A surface crowded with charges of both signs poses a difficult chemical problem: a binder must displace water from charged groups, compensate them, and tolerate their oppositely charged neighbors. The site studied here, on the NUDIX-family 8-oxo-dGTP pyrophosphatase MutT of Acinetobacter puyangensis, combined an acidic loop with a helix bearing charged and aromatic side chains. The binder was a 112-residue nanobody. All structures and binding outcomes below came from computation, and none was measured.

Target sequence: MIRHKVCPIVLKKNQARLDILLFQHPNAGIQLVKGTPDPDEDLIQAAARELWEESGLKVNPDSLHYLGEKIFSIVNQQWHFYYCESNENRMQWSWQTIDDHGHTFDFFWSDLHNIHQKMKDWKMHPVFSDVLLYIQKHFKQGHK

Starting nanobody sequence: EVQLVESGGGLVQAGGSLRLSCVASGIDVRKTRMAWYRQPPGNERDWVATILRDDGMYADSVKGRFTVSRDNAKNTLYLQMNSLEPEDTATYYCWDKKGAIWGQGTLVTVSS

Predicted starting complex, target first:
């Protein structure tokens, strides 16, 4: 049975740079926010809620745009991608979650166009590296 | 065993207010994400509001009119509903992420 995930991608434009929001999991390495929709929860509202729950960022679901979906066979999951542009001024912050036994996630921005080089230095599950390349491809092809 | 019991529903005229309660047992409301949903007659269950710690996120249809809160000493989640409209008529359910359970629901009827 394939499990469904939502992935709220947060982007920030800094002059000539397009940054993507990532975080350091204390045990599992660098990740993006993702999560499972609740029962009867619309996917776009699940994406907004997961972003809020995991990072503290509250966005209006109407500000999220559908990017696409992808099946990751290695984990038997289908991910649904949404993105938004943020005006968040913090360069980094920490957020303590409830669902991950109170683990602290350390959020930071990374240059999406240079993401392949950055990933060489990170501990990162292969699913997330595939996700980042998928996202990068979409924004290299004329997406903002 | 985790249980959620909603109460506070009833009949109210448009423009009125109600406060719903969801008393939790078998789980600590401080250690879980909780939400309110509603099911209008003949329709699917719709998300209303989610509380995370002491902050809330709301469906557009209720934003500015509804407020979610909790009382940790009573292990209770609340939904304050103001400026009620006939479209708010529904059975309201409490949901708890950690127990993955629903309450039994409490009926709210808003008459014009």
């Amino acid at each position: 049975m394939i499990r469904h995930k939502v992935c709220p991608i947060v982007l920030k434009k800094n002059q000539a740079r397009l940054d993507i929001l990532l975080f350091q999991h204390p045990n599992a390495g660098i990740q993006l926010v993702k999560g499972t929709p609740d029962p009867d929860e619309d996917l776009i509202q699940a994406a907004a809620r997961e972003l809020w729950e995991e990072s503290g960022l509250k966005v209006n679901p109407d500000s999220l745009h559908y990017l696409g979906e992808k099946i990751f066979s290695i984990v038997n999951q289908q991910w649904h991608f949404y993105y938004c542009e943020s005006n968040e001024n913090r360069m980094q912050w920490s957020w303590q979650t409830i669902d991950d036994h109170g683990h602290t996630f350390d959020f930071f921005w990374s240059d999406l166009h240079n993401i392949h080089q950055k990933m060489k230095d990170w501990k990162m599950h292969p699913v997330f590296s595939d996700v980042l390349l998928y996202i990068q491809k979409h924004f290299k092809q004329g997406h903002k | 065993e985790v249980q959620l019991v909603e109460s506070g529903g009833g009949l109210v005229q448009a423009g009125g207010s109600l406060r719903l309660s969801c008393v939790a047992s078998g789980i600590d409301v401080r250690k879980t994400r909780m939400a309110w949903y509603r099911q209008p007659p003949g329709n699917e269950r719709d998300w209303v509001a989610t509380i995370l710690r002491d902050d809330g996120m709301y469906a557009d249809s209720v934003k500015g009119r509804f407020t979610v809160s909790r009382d940790n000493a009573k292990n209770t989640l609340y939904l304050q509903m103001n400026s009620l409209e006939p479209e708010d008529t529904a059975t309201y359910y409490c949901w708890d992420k950690k127990g993955a359970i629903w309450g039994q629901g409490t009926l709210v009827t808003v008459s014009s």

Residues were numbered sequentially along each chain, not by an antibody scheme. Initially, binder R33 in CDR1 formed salt bridges with target D38 and E53, while lying close to the like-charged target R49. Binder T50, L52, D55 and M57 in CDR2 gathered around target W52, and binder W95 and W102 rested on target P39. A script chose the replacements, and each design was compared with its parent, the best design up to that point.

## Design 1

Binding to the target under M57->F was predicted to be greatly improved. Like the methionine, the CDR2 phenylalanine lay against target A48, R49 and W52, but its flat, rigid ring probably covered this helical patch better. The pose also shifted: binder Y37 reached target P39, and binder W47 reached target D40 and E41. Binder R33 no longer packed against target E53, binder T50 left target W52, and the backbone hydrogen bond from binder G56 to target K58 disappeared. This design became the parent.

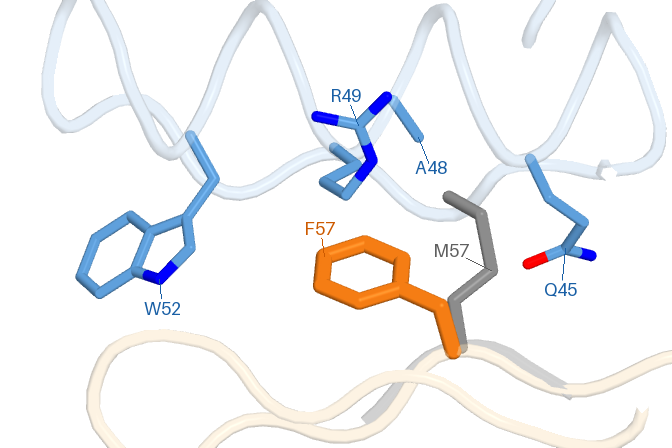
M57->F beside target Q45, A48, R49 and W52, with the earlier binder laid onto the new pose, the old side chain gray, the new one orange and target residues blue. The close-ups each come from a single predicted structure, whose polar contacts are dashed; the text follows the consensus of the predictions, so the two can differ.

## Design 2

For the binder carrying R33->W/R53->I/K98->N, the modelled association was strongly disfavored relative to the parent. No reliable pose emerged. In the parent, binder R33 had paired with target D38 and E53, while binder R53 had contacted target W52, W95 and I98 and hydrogen-bonded to the Q96 backbone. Binder K98 in CDR3 had formed a salt bridge with an aspartate, D100. All three positive charges were removed together, so the loss could not be assigned to one.

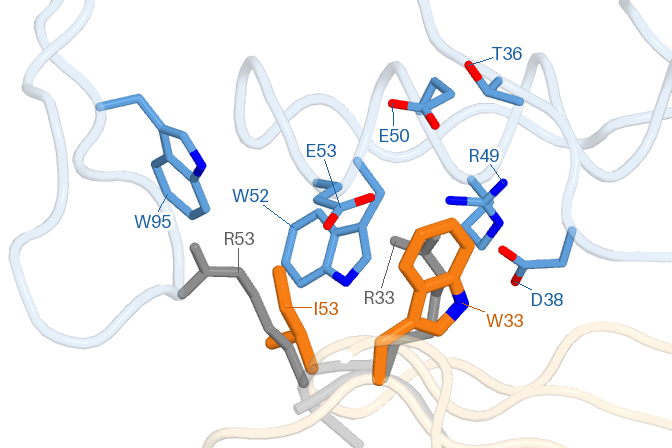
R33->W/R53->I laid onto the parent's pose, near target D38, R49, W52, E53 and W95.

## Design 3

R33->N left the binder's predicted hold on the target far looser than the parent's. This single replacement was enough to prevent a dependable pose. Asparagine is short and neutral, and presumably could supply neither the reach nor the charge with which arginine engaged target D38 and E53.

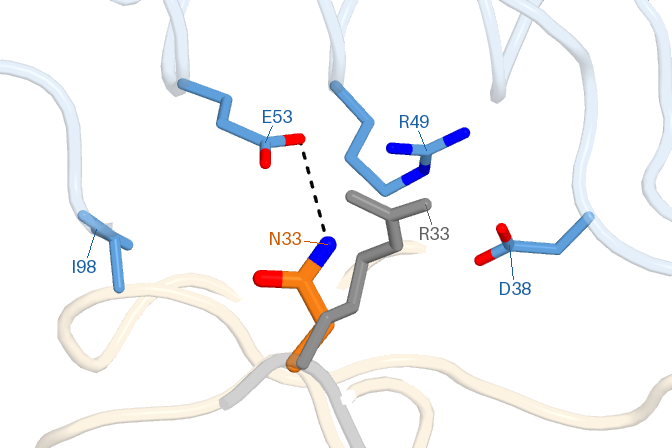
R33->N with target D38, R49, E53 and I98.

## Design 4

Were the binder to take on T50->I/F57->Q/W95->M, the expected result would be a large loss of binding. The complex could not be modelled with confidence. Binder T50 had only grazed target D38, E41 and R49, whereas F57 had covered target A48, R49 and W52, and binder W95 in CDR3 had lain on target D38 and P39. Losing both aromatic rings was a plausible cause, although no replacement was isolated.

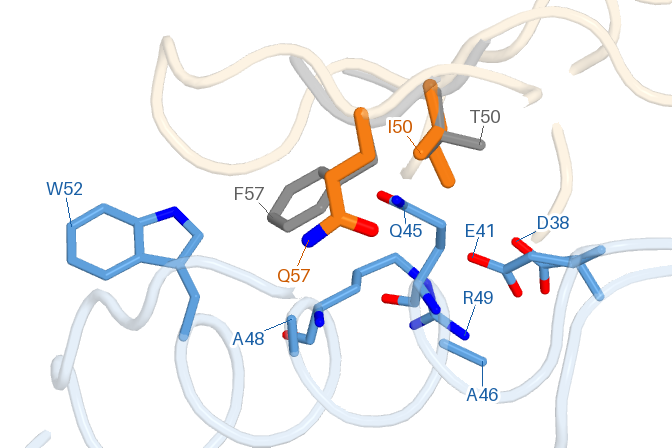
T50->I/F57->Q laid onto the parent's pose, near target D38, E41, A48, R49 and W52.

## Design 5

The computed effect of R33->Q on target engagement was a sharp reduction relative to the parent. Glutamine still lay against target R49 and hydrogen-bonded to it and to D38, but arginine's salt bridges were gone. Binder K97 formed a salt bridge with target D38 instead, at the price of approaching the positive R49. Binder R53 lost contact with target I98, and binder D55 lost its hydrogen bond to target W52. Neutral hydrogen bonding thus appeared to be a poor substitute for a cation at position 33.

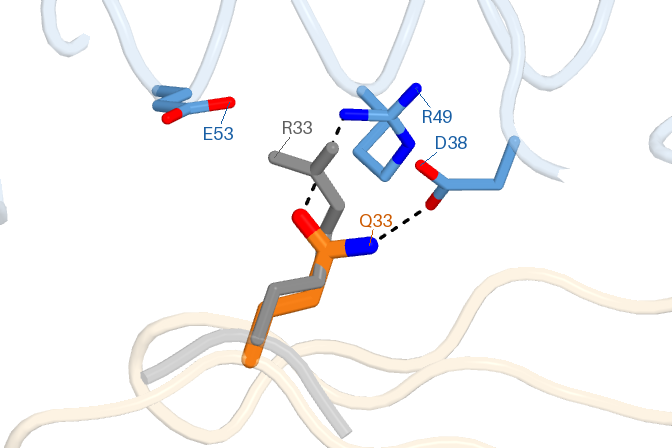
R33->Q with target D38, R49 and E53.

## Design 6

Under Y58->K, predicted binding was worse. The CDR2 tyrosine had merely brushed target D42 and Q45, and the lysine brushed only Q45. Such marginal contacts did not explain the decline.

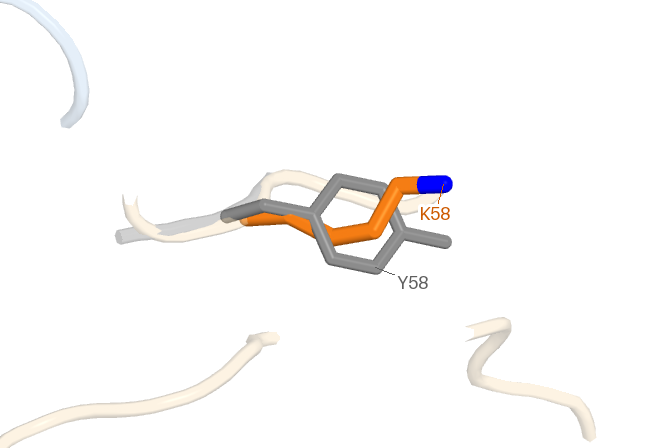
Y58->K, with no target residue near enough to be drawn.

## Design 7

Binding under L52->A/R53->Y was predicted to be improved. Binder A52 kept the leucine's backbone hydrogen bond to target W52 and its contact with E53, but packed against R49 in place of W52. Binder Y53 retained arginine's contacts with target W52, W95 and I98 and added E53, while giving up the hydrogen bond to the Q96 backbone. Elsewhere, binder R33 again packed against target E53, and binder D55 lost its hydrogen bond to target W52.

A smaller residue at 52 may have let CDR2 settle closer, and a ring at 53 may have suited its largely nonpolar surroundings, but the two effects were not separated. This design became the parent.

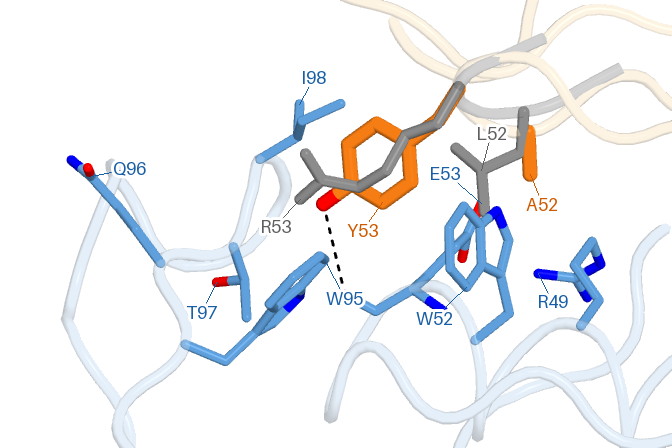
L52->A/R53->Y with target R49, W52, E53, W95, Q96 and I98.

## Design 8

For the binder carrying R33->G, the computed association was disfavored relative to the parent. Arginine had formed salt bridges with target D38, E53 and D99, whereas glycine made no lasting contact. Binder K97 moved against target D38, again close to R49. The penalty was smaller than with asparagine or glutamine, although those were tested in a different parent. Loss of the positive charge was common to all three.

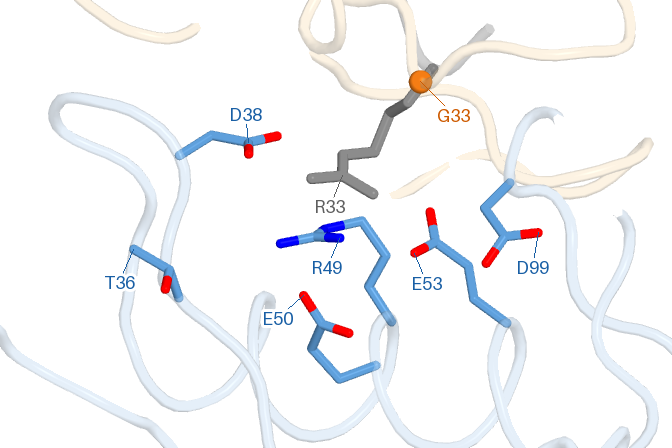
R33->G with target D38, R49, E53 and D99.

## Design 9

Y53->W/F57->V left the modelled hold on the target much looser than the parent's. No credible pose was found. Binder Y53 had fitted among target W52, E53, W95 and I98, where tryptophan may have been too bulky. Valine may equally have been too small to cover target A48, R49 and W52 as F57 had. Either change could have been responsible.

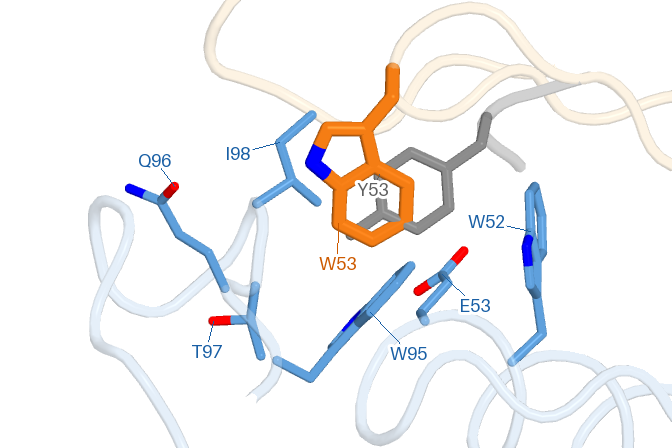
Y53->W with target W52, E53, W95, Q96 and I98.

## Design 10

Were the binder to take on F57->I, the predicted result would be a severe loss of binding. With no trustworthy pose, the parent's contacts with target A48, R49 and W52 had no counterpart. Hydrophobicity alone therefore seemed insufficient. Methionine had supported a pose and phenylalanine had fared far better, suggesting that this patch rewarded reach and a flat face, which branched isoleucine lacks.

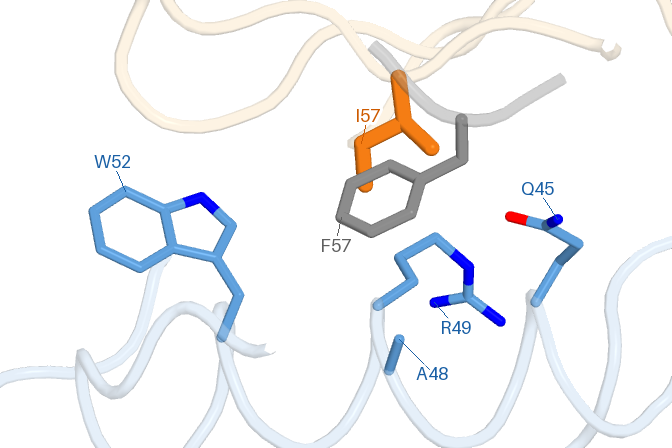
F57->I with target Q45, A48, R49 and W52.

## Design 11

The expected effect of A52->D/D55->Y/Y58->A on target engagement was a steep reduction. Binder D52 kept alanine's contacts and also packed against target W52, but placed a negative charge beside target E53. Binder Y55 still lay on target W52 and K58, without aspartate's salt bridge to that lysine. Binder A58 made a backbone hydrogen bond to target Q45, and binder R33 stopped packing against target E53. The new repulsion and the lost ion pair were both likely contributors, though neither was tested alone.

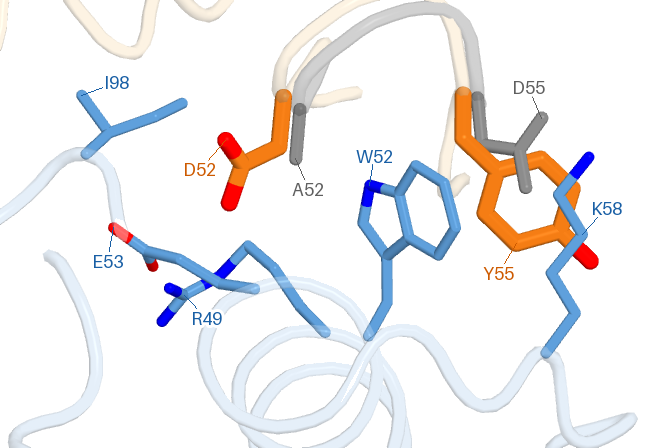
A52->D/D55->Y with target R49, W52, E53, K58 and I98.

## Design 12

Under K31->D, predicted binding was essentially unaffected. The CDR1 lysine had made no persistent contact, and the aspartate only skimmed target I98, consistent with a peripheral position that tolerated either charge. The parent was retained.

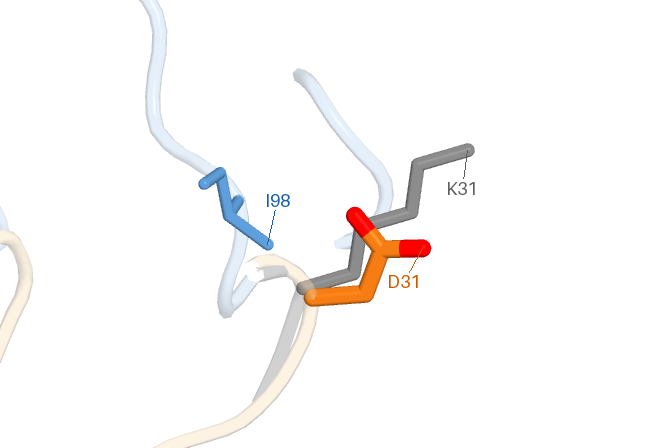
K31->D with target I98.

## Design 13

Binding under R33->Y/Y53->L was predicted to be severely impaired. The binder could not be placed reliably. The design removed both the cation serving target D38, E53 and D99 and the ring lying against target W52, W95 and I98. Earlier single replacements made R33 a likely source of the loss, leaving the effect of leucine at 53 unresolved.

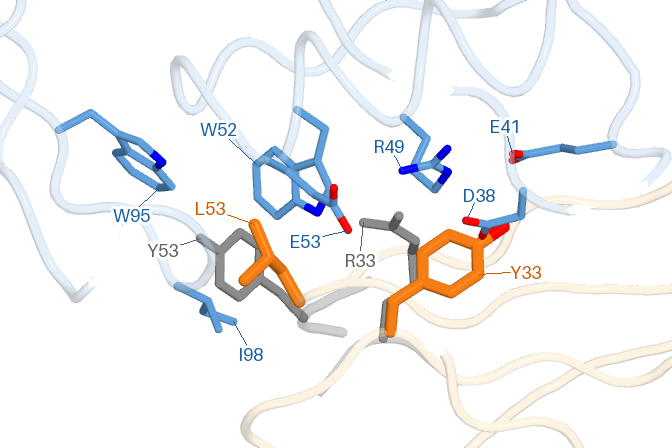
R33->Y/Y53->L laid onto the parent's pose, near target D38, R49, W52, E53, W95 and I98.

## Design 14

For the binder carrying R33->E/A52->I/W95->L, the modelled association was heavily disfavored. No convincing pose was obtained. Glutamate at 33 would have faced the target carboxylates that arginine had compensated. Isoleucine also added bulk where binder A52 had met target R49 and E53, and leucine removed the binder's indole from target D38 and P39. Charge reversal was a plausible cause, but the other replacements may have contributed.

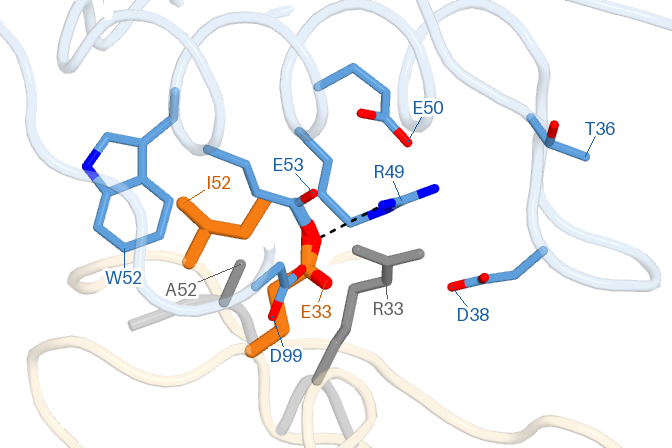
R33->E/A52->I with target D38, R49, W52, E53 and D99.

## Design 15

K31->D/D55->E/K97->R left the binder's predicted hold on the target tighter than the parent's. Binder E55 preserved aspartate's packing against target W52 and K58 and its salt bridge to K58. Binder R97, like the lysine before it, only grazed target D38, and binder D31 skimmed target I98. Because K31->D alone had been neutral, the gain probably arose from the other replacements or from the combination. The longer glutamate may have reached target K58 more easily, but the contacts did not reveal a cause. All three replacements were kept.

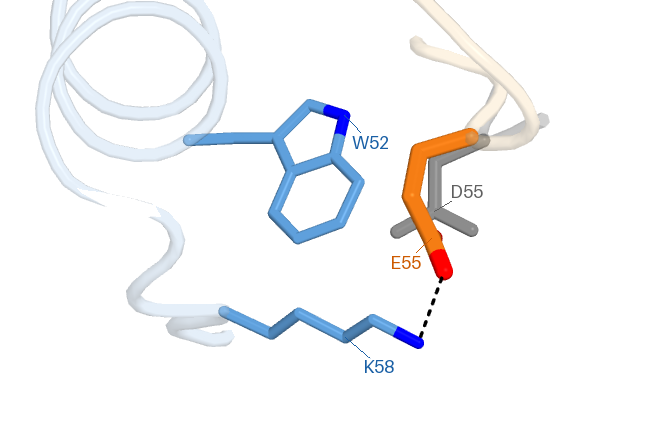
D55->E with target W52 and K58.

## Final design and requirements of the site

Design 15 was the best overall and carried K31->D/L52->A/R53->Y/D55->E/F57 in place of the corresponding starting residues, F57 having come from M57->F, together with K97->R. Its interface was modelled with confidence, and its predicted binding was far better than that of the starting nanobody.

Final nanobody sequence: EVQLVESGGGLVQAGGSLRLSCVASGIDVRDTRMAWYRQPPGNERDWVATIAYDEGFYADSVKGRFTVSRDNAKNTLYLQMNSLEPEDTATYYCWDRKGAIWGQGTLVTVSS

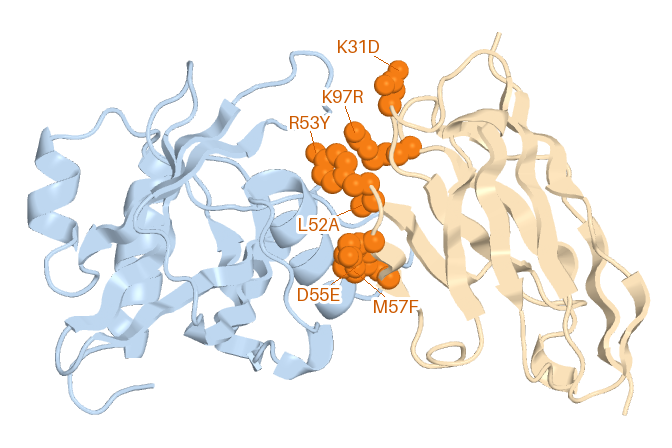
The whole final complex, with the target pale blue, the binder pale orange and side chains that differ from the start shown as orange spheres.

The predictions most clearly favored two binder residues: arginine at 33, pairing with target D38 and E53 despite the nearby R49, and phenylalanine at 57, covering target A48, R49 and W52. With less certainty, because the replacements came in groups, they favored a small neutral residue at 52, tyrosine at 53 against target W52, W95 and I98, and an acidic residue at 55 facing target K58. Binder Y37, W47 and W95 supplied aromatic contacts along the target loop from D38 to D42, although none was tested alone. Binder position 31 tolerated either charge.

The predictions argued against removing the positive charge from binder position 33, placing isoleucine at 57, or exchanging the tyrosine at 58 for lysine. Grouped replacements also cautioned against small or polar residues at 57 and an acid at 52 beside target E53. Overall, the modelled site favored aromatic rings around target W52, flanked by complementary charges.